The target was a SUKH-4 immunity protein from Streptomyces, possibly a single domain of it, and the starting binder was a 67-residue miniprotein. All structures and effects on binding described here were computed, and none was measured.

Target sequence: MKYSVSADDIINLFGVQGIVFFPREEPGDASDKSPSIHFLHEVGLPHDDVFLSRIDATDPGQDSVLLGETLTRQQRPYPPAAEKWLVLGYFLDSILALDPANGQVYAFPEGTNRHLLMHRNVESLVHALCALQNFQLARESVEDKDAFAEEMRSKIERFDDNPFADPISEWNIIYEEIIEGTW

Starting binder sequence: LTYKEIRRIMELLAEALLKELGVNAYIVERKEGNELRFQIKISERPNKEVDEFAKKKLKELLREFRQ

Computed backbone of the complex, before any changes:
Amino acid sequence: MKYSVSADDIINLFGVQGIVFFPREEPGDASDKSPSIHFLHEVGLPHDDVFLSRIDATDPGQDSVLLGETLTRQQRPYPPAAEKWLVLGYFLDSILALDPANGQVYAFPEGTNRHLLMHRNVESLVHALCALQNFQLARESVEDKDAFAEEMRSKIERFDDNPFADPISEWNIIYEEIIEGTW
Amino acid sequence: LTYKEIRRIMELLAEALLKELGVNAYIVERKEGNELRFQIKISERPNKEVDEFAKKKLKELLREFRQ
């Protein structure tokens, strides 16, 4: 397996309606594309009520996938360099956007003008979403729920130290709610 | 996988769902600039049997087309 998570893993965890594919127009590899774009082409992206992918057909608007246009419609500022970043979707109350030049994934939380680097690439995001989904599906079957939640966080942090680094990250909010029993 | 291969995979999955389980499904395709994105939607709320069949069939089709 080339990546830490496969399309099969996403299908198993989220179902056939919970995977979004990003096929190539033609066979072959474009050498100037970021590793995140290659991951999307080879694996895909989850879609559920925790992470709402921008491709959902039930979103009938002609909304741009560009971050600048999205935030402008919400009357929110953004860094000029982020104008053409690609909106991947909504992770709870945060917009997640991909910088196509380097494959980094940034979060733009609702209610603030701050943004943060949340994942080093799309593979890290999908790995983390799969870890969370595995936790959610199995939590009622484990005896030590706190240890299980700590294991989930550890899996995410070992792969990428960005998700929990900033206190305003949705990952910190989710983990605190899990520990408190409110998630 | 290419756009044509993913489309065929989704068509075969939808055909199998209808033929074997009597469940209607449709393909969602969206083009944003140079990016094509695909998702399958099942018109009826699927039960566990439909979910497990669909998962197995999609994984089987992906494996076949990648070889």

The binder's second strand lay along the target loop running from Gly15 to Pro27, making backbone hydrogen bonds to Gln17 and Phe21. Its first helix covered target Phe21 and Pro23, while its second rested on Asp8, Ile11, Asn12 and Val16. Each step mutated the baseline, the best binder found up to that point.

## Step 1: Leu58 to Arg

Leu58, in the binder's second helix, packed against target Ile11, Val16 and Phe21. When it became Arg, the predicted outcome for binding was a steep decline. The variant had no reliable placement on the target, probably because a long, charged side chain could not be buried in this hydrophobic patch.

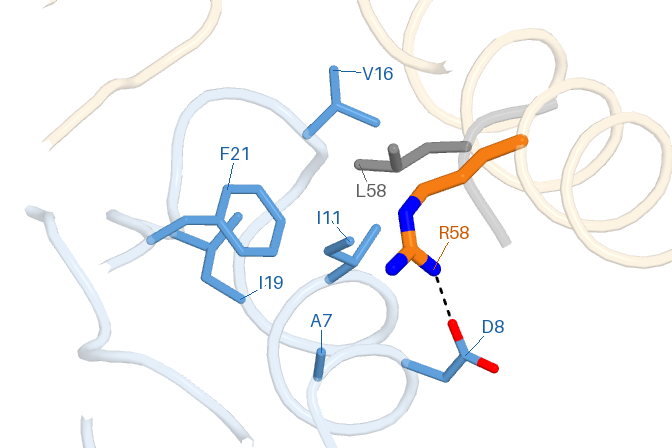
Leu58 to Arg near target Ile11, Val16 and Phe21, with the old side chain gray, the new one orange and target residues blue. These views use one predicted model apiece and draw its polar contacts as dashes; the text goes by what most predictions agree on, which may be fewer bonds.

## Step 2: Glu32 to Val

Glu32, on the binder's first strand, lay against target Val65. The computed outcome of Glu32 to Val was essentially no change in target engagement. Val kept the contact, which apparently did not depend on charge.

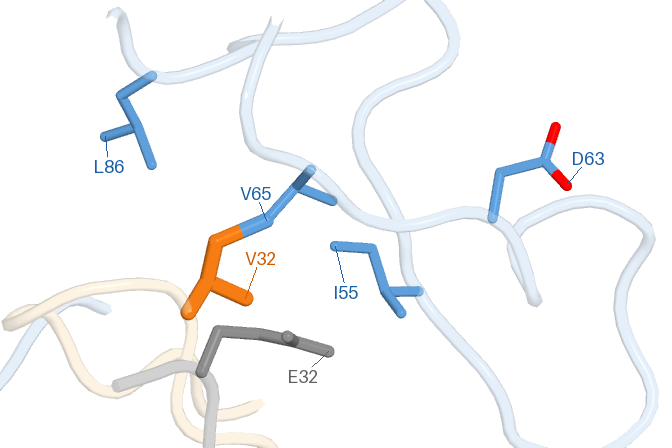
Glu32 to Val beside target Asp63 and Val65.

## Step 3: Leu36 to Thr and Lys41 to Gln

On the binder's second strand, Leu36 grazed target Phe21, Phe22, Pro23 and Glu25, and Lys41 brushed Gln17. For Leu36 to Thr with Lys41 to Gln, the predicted verdict was favorable, and the pair entered the baseline.

Thr36 remained peripheral, but Gln41 hydrogen-bonded to target Arg54. Binder Arg37 also gained packing on target Val20 and a bond to the Leu88 backbone. A neutral amide plausibly suited Arg54 better than a positive Lys, although neither mutation was tested alone.

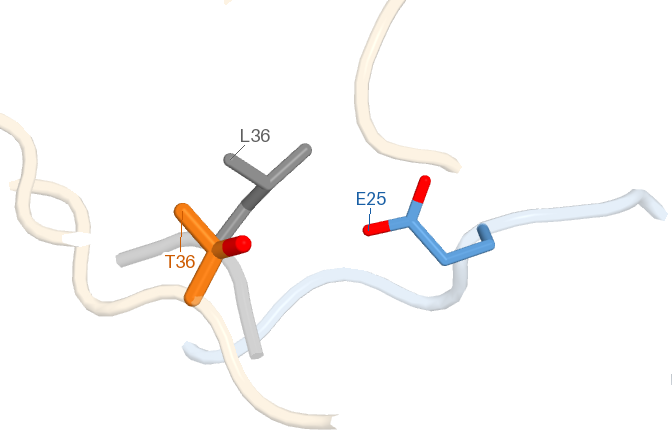
Leu36 to Thr near target Glu25.

## Step 4: Lys59 to Glu

Lys59, in the binder's second helix, packed on target Asp8, Ile11 and Asn12 and hydrogen-bonded to Asn12. Changing it to Glu was predicted to be strongly detrimental. The hydrogen bond survived, but the packing was lost, as was the contact of binder Leu58 with target Phe21. The new carboxylate sat close to Asp8, making repulsion a likely cause.

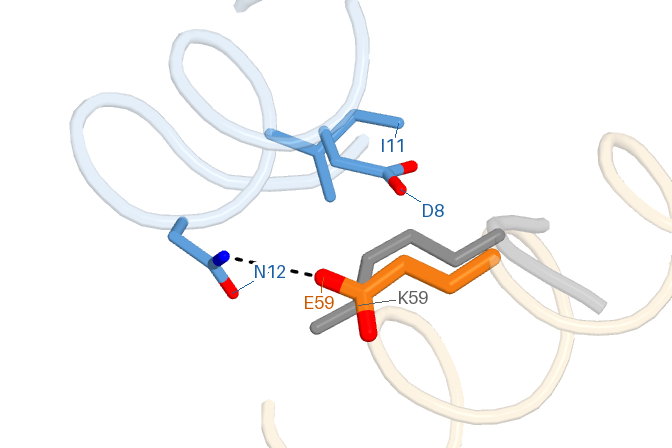
Lys59 to Glu beside target Asp8, Ile11 and Asn12.

## Step 5: Glu32 to Asp

Binder Glu32, in contact with target Val65, was shortened to Asp. This sequence was predicted to bind about as tightly as the baseline. Asp still reached Val65, and binder Gln41 added a hydrogen bond to target Gln17. Position 32 seemed tolerant of changes in both length and charge.

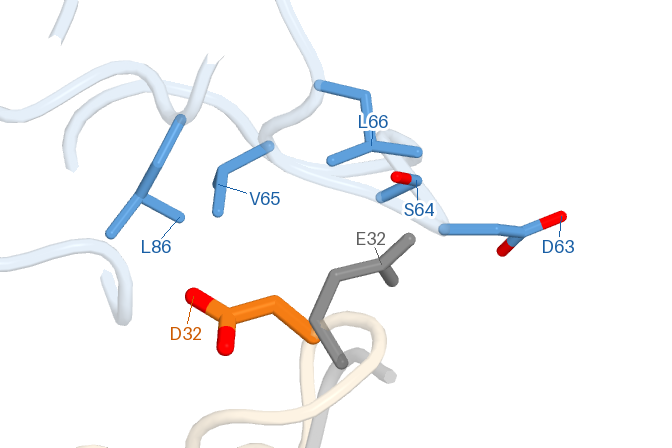
Glu32 to Asp near target Asp63, Ser64 and Val65.

## Step 6: Arg37 to Lys

Arg37, on the binder's second strand, packed on target Val20, Phe22 and Ile55 and bonded to the backbone of Val87 and Leu88. The Arg37 to Lys variant performed on par with the baseline in the prediction. Lys kept the packing and bonded to the target Ser53 backbone instead, suggesting that either long, basic side chain could serve.

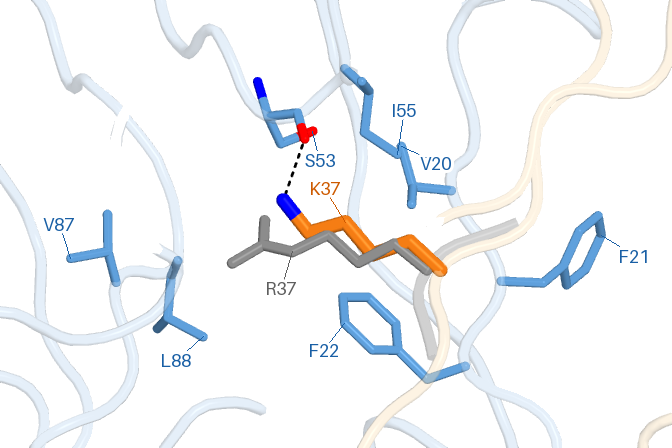
Arg37 to Lys among target Val20, Phe22, Ser53, Ile55, Val87 and Leu88.

## Step 7: Ile6 to Pro and Gln41 to His

Ile6, in the binder's first helix, covered target Phe21 and Pro23, while Gln41 bonded to target Arg54. With Ile6 changed to Pro and Gln41 to His, the computed outcome was a decline. Pro6 and binder Leu58 both lacked contact with Phe21, and His41 only grazed Arg54. Lost packing, a helix strained by proline or the missing hydrogen bond could each have contributed.

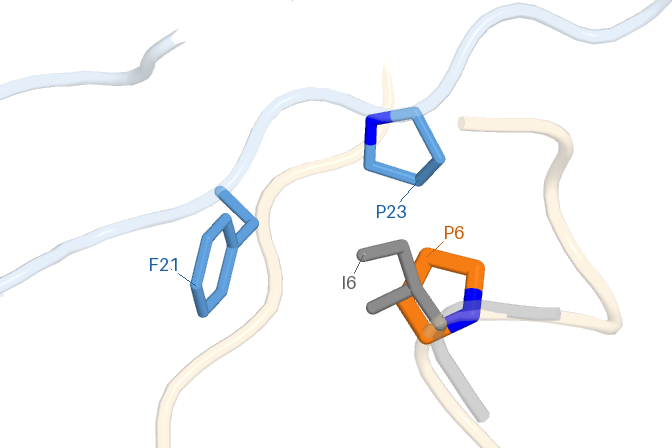
Ile6 to Pro beside target Phe21 and Pro23.

## Step 8: Asp51 to Asn and Ala54 to Tyr

In the binder's second helix, Asp51 skimmed target Gly15 and Ala54 sat against Val16. The predicted outcome of Asp51 to Asn with Ala54 to Tyr was a large loss of engagement. Asn51 made little contact, and Tyr54 still touched Val16. However, binder Leu58 left target Val16 and Phe21, and Lys59 stopped packing on target Asn12. The bulky ring may have wedged the helix away, though its effect was not isolated.

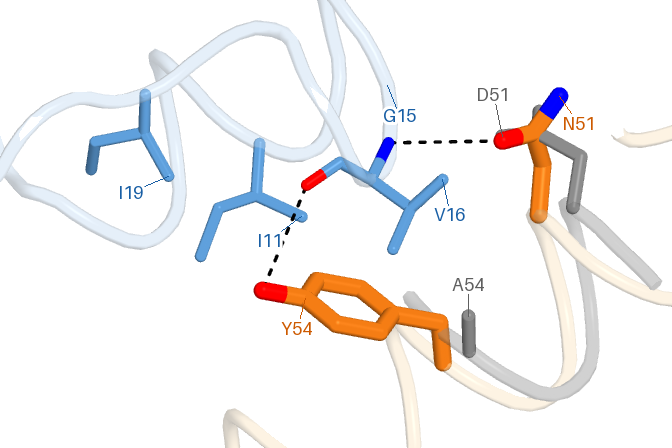
Ala54 to Tyr and Asp51 to Asn near target Ile11, Gly15 and Val16.

## Step 9: Tyr3 to Glu and Lys55 to Tyr

Binder Tyr3 packed on target Pro23 and shared a backbone bond with Arg24. Binder Lys55 lay over target Ile11 and Gly15 and bonded to the Asn12 backbone. For Tyr3 to Glu with Lys55 to Tyr, the computed verdict was strongly unfavorable.

Glu3 kept its contacts but approached the like-charged target Glu25. Tyr55 touched Ile11 and Asn12 but left Gly15. Binder Lys59 lost its Ile11 packing and Asn12 bond, and Leu58 lost target Phe21. Repulsion or a disturbed second helix could have been responsible.

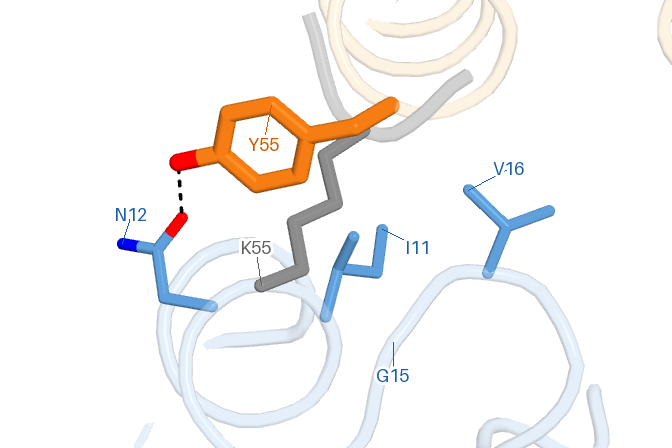
Lys55 to Tyr near target Ile11, Asn12 and Gly15.

## Step 10: Ile42 to Ser

Ile42, on the binder's second strand, packed on target Gln17 and bonded to it through its backbone. Replacing it with Ser was predicted to be detrimental. The bond remained but the packing disappeared, suggesting that Ser was too small to cover Gln17.

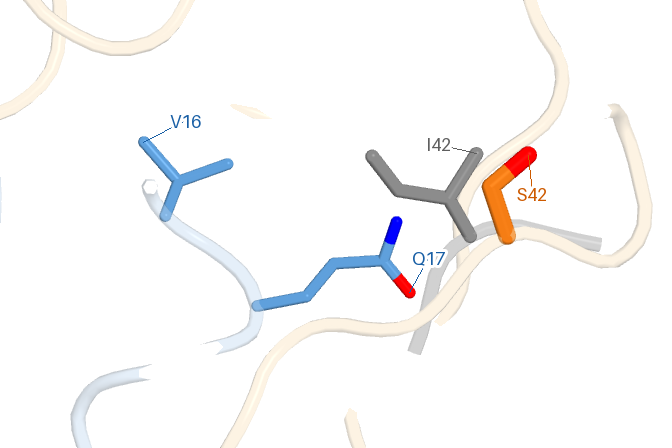
Ile42 to Ser beside target Val16 and Gln17.

## Step 11: Phe38 to Glu

Phe38, on the same binder strand, paired through its backbone with target Phe21 and packed on Pro23. The sequence containing Phe38 to Glu had roughly unchanged predicted affinity. Both interactions persisted, so the ring appeared dispensable. Binder Glu32 and Gln41 gained bonds to the target's Val65 backbone and Gln17, respectively, while Gln39 lost contact with target Ile55.

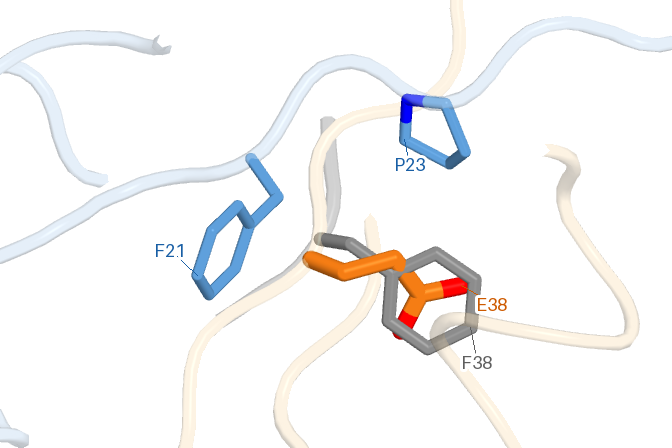
Phe38 to Glu beside target Phe21 and Pro23.

## Step 12: Lys59 to His

Binder Lys59, which contacted target Asp8, Ile11 and Asn12, was changed to His. The variant was computed to perform on par with the baseline. His hydrogen-bonded to Asp8 and Asn12 and kept the Ile11 packing. Binder Arg66 traded its bond to the target Glu42 backbone for a salt bridge with Asp8, while Leu58 and Leu62 lost target Phe21. Unlike Glu, His could donate a hydrogen bond to Asp8, which may explain why it was tolerated.

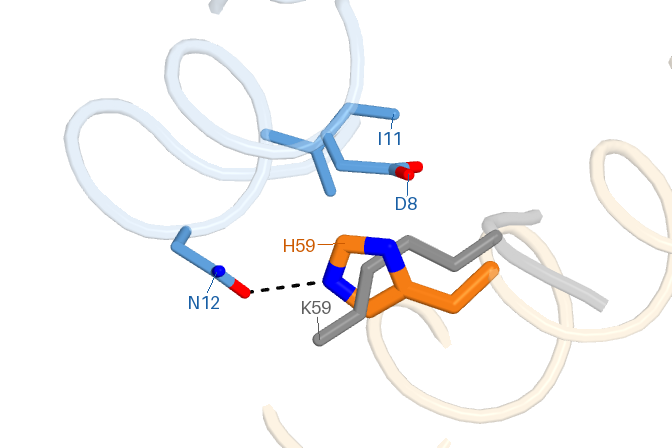
Lys59 to His beside target Asp8, Ile11 and Asn12.

## Step 13: Leu1 to Phe and Ile42 to Met

Binder Leu1 made a backbone bond with target Arg24, and Ile42 packed on target Gln17. With Leu1 changed to Phe and Ile42 to Met, the predicted outcome was no real change. Phe1 added a backbone bond with target His41. Met42 preserved the packing that Ser had lost, consistent with a preference for a sizeable nonpolar side chain.

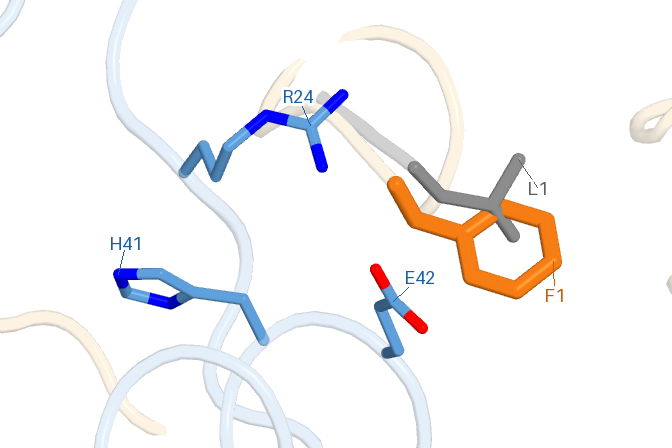
Leu1 to Phe near target Arg24, His41 and Glu42.

## Step 14: Phe38 to Leu

Binder Phe38, resting on target Pro23 and paired with Phe21, was changed to Leu. The computed outcome for engagement was an improvement, and the mutation joined the baseline.

Leu kept both contacts, and binder Arg30 gained packing on target Asp63. Binder Glu32, Gln39 and Gln41 changed contacts as they had with Glu38, and Leu58 lost target Phe21. A smaller hydrophobic residue may have seated the strand better, but the contacts did not clearly explain the gain.

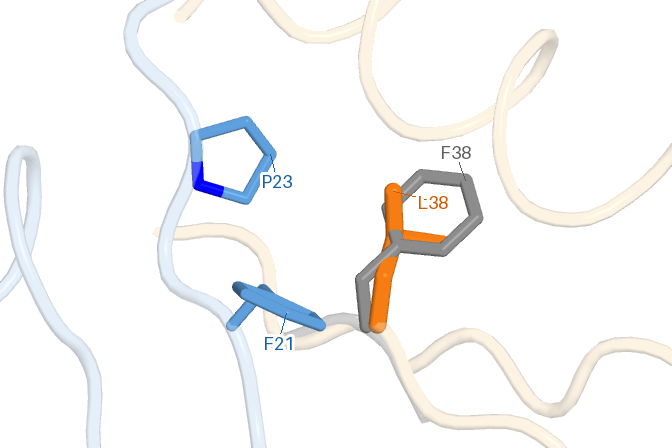
Phe38 to Leu beside target Phe21 and Pro23.

## Step 15: Tyr3 to Glu

Binder Tyr3 still packed on target Pro23 and bonded to the Arg24 backbone. For Tyr3 to Glu alone, the predicted verdict was neutral. Glu retained both interactions, and binder Thr36 gained packing on Pro23 as Ile6 lost it. This pointed toward Lys55 to Tyr as the cause of the loss in step 9, although the baseline had since changed.

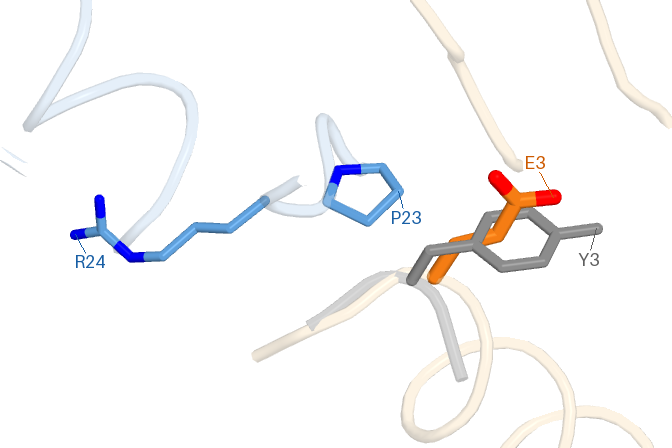
Tyr3 to Glu beside target Pro23 and Arg24.

## Step 16: Gln39 to Lys

Gln39, on the binder's second strand, packed on target Val20 and Arg54. Changing it to Lys was predicted to be neutral for binding. Lys bonded to the target Gln17 backbone and touched Gln17, Val20, His47 and Ile55. These gains may have been offset near target Arg54, which lost its bond to binder Gln41 and lay close to the like-charged binder Arg30.

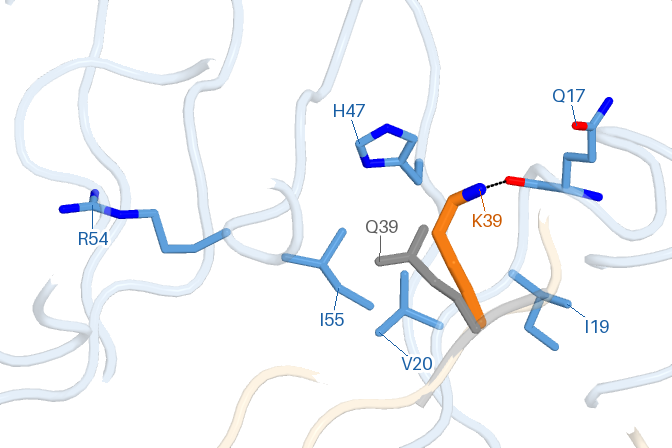
Gln39 to Lys among target Gln17, Val20, His47, Arg54 and Ile55.

## Step 17: Thr36 to Val

Binder Thr36 only grazed target Phe21, Phe22 and Pro23. The sequence containing Thr36 to Val was expected to bind about as tightly as the baseline. The similarly shaped Val was equally peripheral, so the hydroxyl seemed to contribute little.

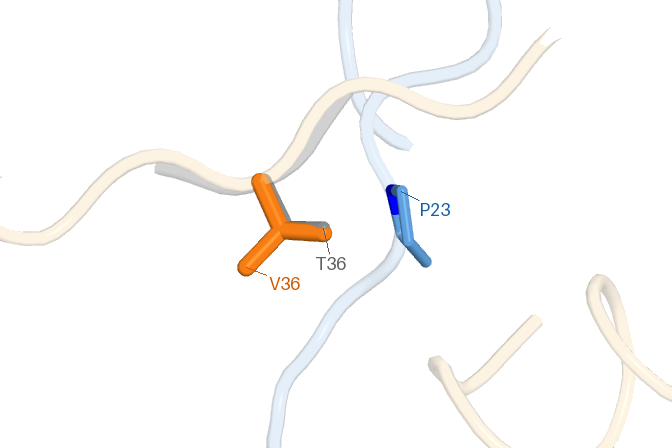
Thr36 to Val near target Pro23.

## Step 18: Pro46 to Gly and Lys55 to Tyr

Pro46, in a binder loop, brushed target Gln17, while Lys55 lay over target Ile11 and Gly15 and bonded to the Asn12 backbone. The variant combining Pro46 to Gly and Lys55 to Tyr was predicted to perform worse than the baseline.

Gly46 made no persistent contact, and Tyr55 again left Gly15. Despite new polar contacts elsewhere, binder Ile40 lost its packing on target Val16, and Leu1 and Glu32 lost bonds to the target backbone. Tyr55 was common to this decline and that of step 9, suggesting a poor fit, but a more flexible loop could also have contributed.

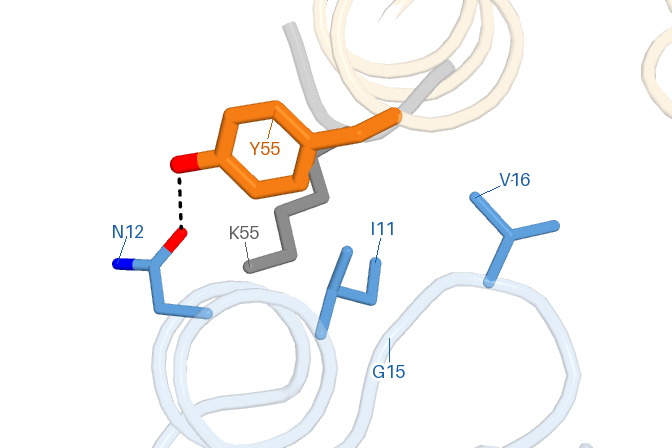
Lys55 to Tyr near target Ile11, Asn12, Gly15 and Val16.

## The final design and the target's preferences

The best design came from step 14 and carried Leu36 to Thr, Phe38 to Leu and Lys41 to Gln. Its predicted binding was far better than that of the starting binder, and its interface was modelled with confidence.

Final binder sequence: LTYKEIRRIMELLAEALLKELGVNAYIVERKEGNETRLQIQISERPNKEVDEFAKKKLKELLREFRQ

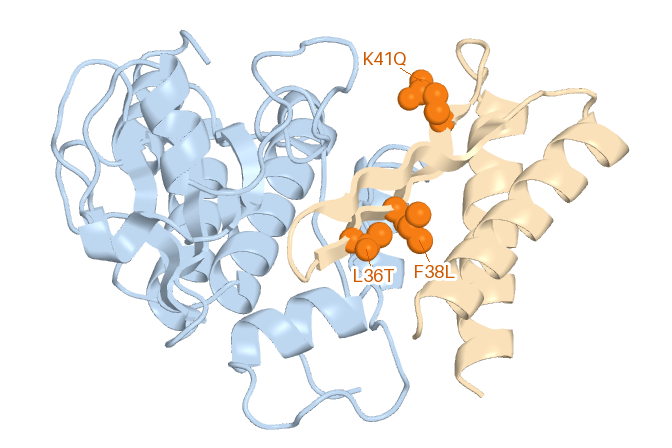
The final complex, with the target pale blue, the binder pale orange and the side chains that differ from the start as orange spheres.

The predictions favored a binder strand paired with the target loop around Gln17 and Phe21. Along that strand, they favored a long, basic residue at position 37, Leu at 38 and a sizeable nonpolar side chain at 42. Gln at 41 suited target Arg54, though it was introduced only as part of a pair. Binder positions 3, 32 and 36 tolerated the substitutions tried singly.

The second helix appeared more demanding. The predictions favored hydrophobic Leu at binder position 58 against target Ile11 and Val16, and a hydrogen-bond donor, Lys or His, at 59 beside target Asp8 and Asn12. They argued against Arg at 58, an acid at 59 and trimming position 42 to Ser. With less certainty, because these mutations came in pairs, they also favored keeping Ala54 and Lys55 over Tyr, and Ile6 over Pro.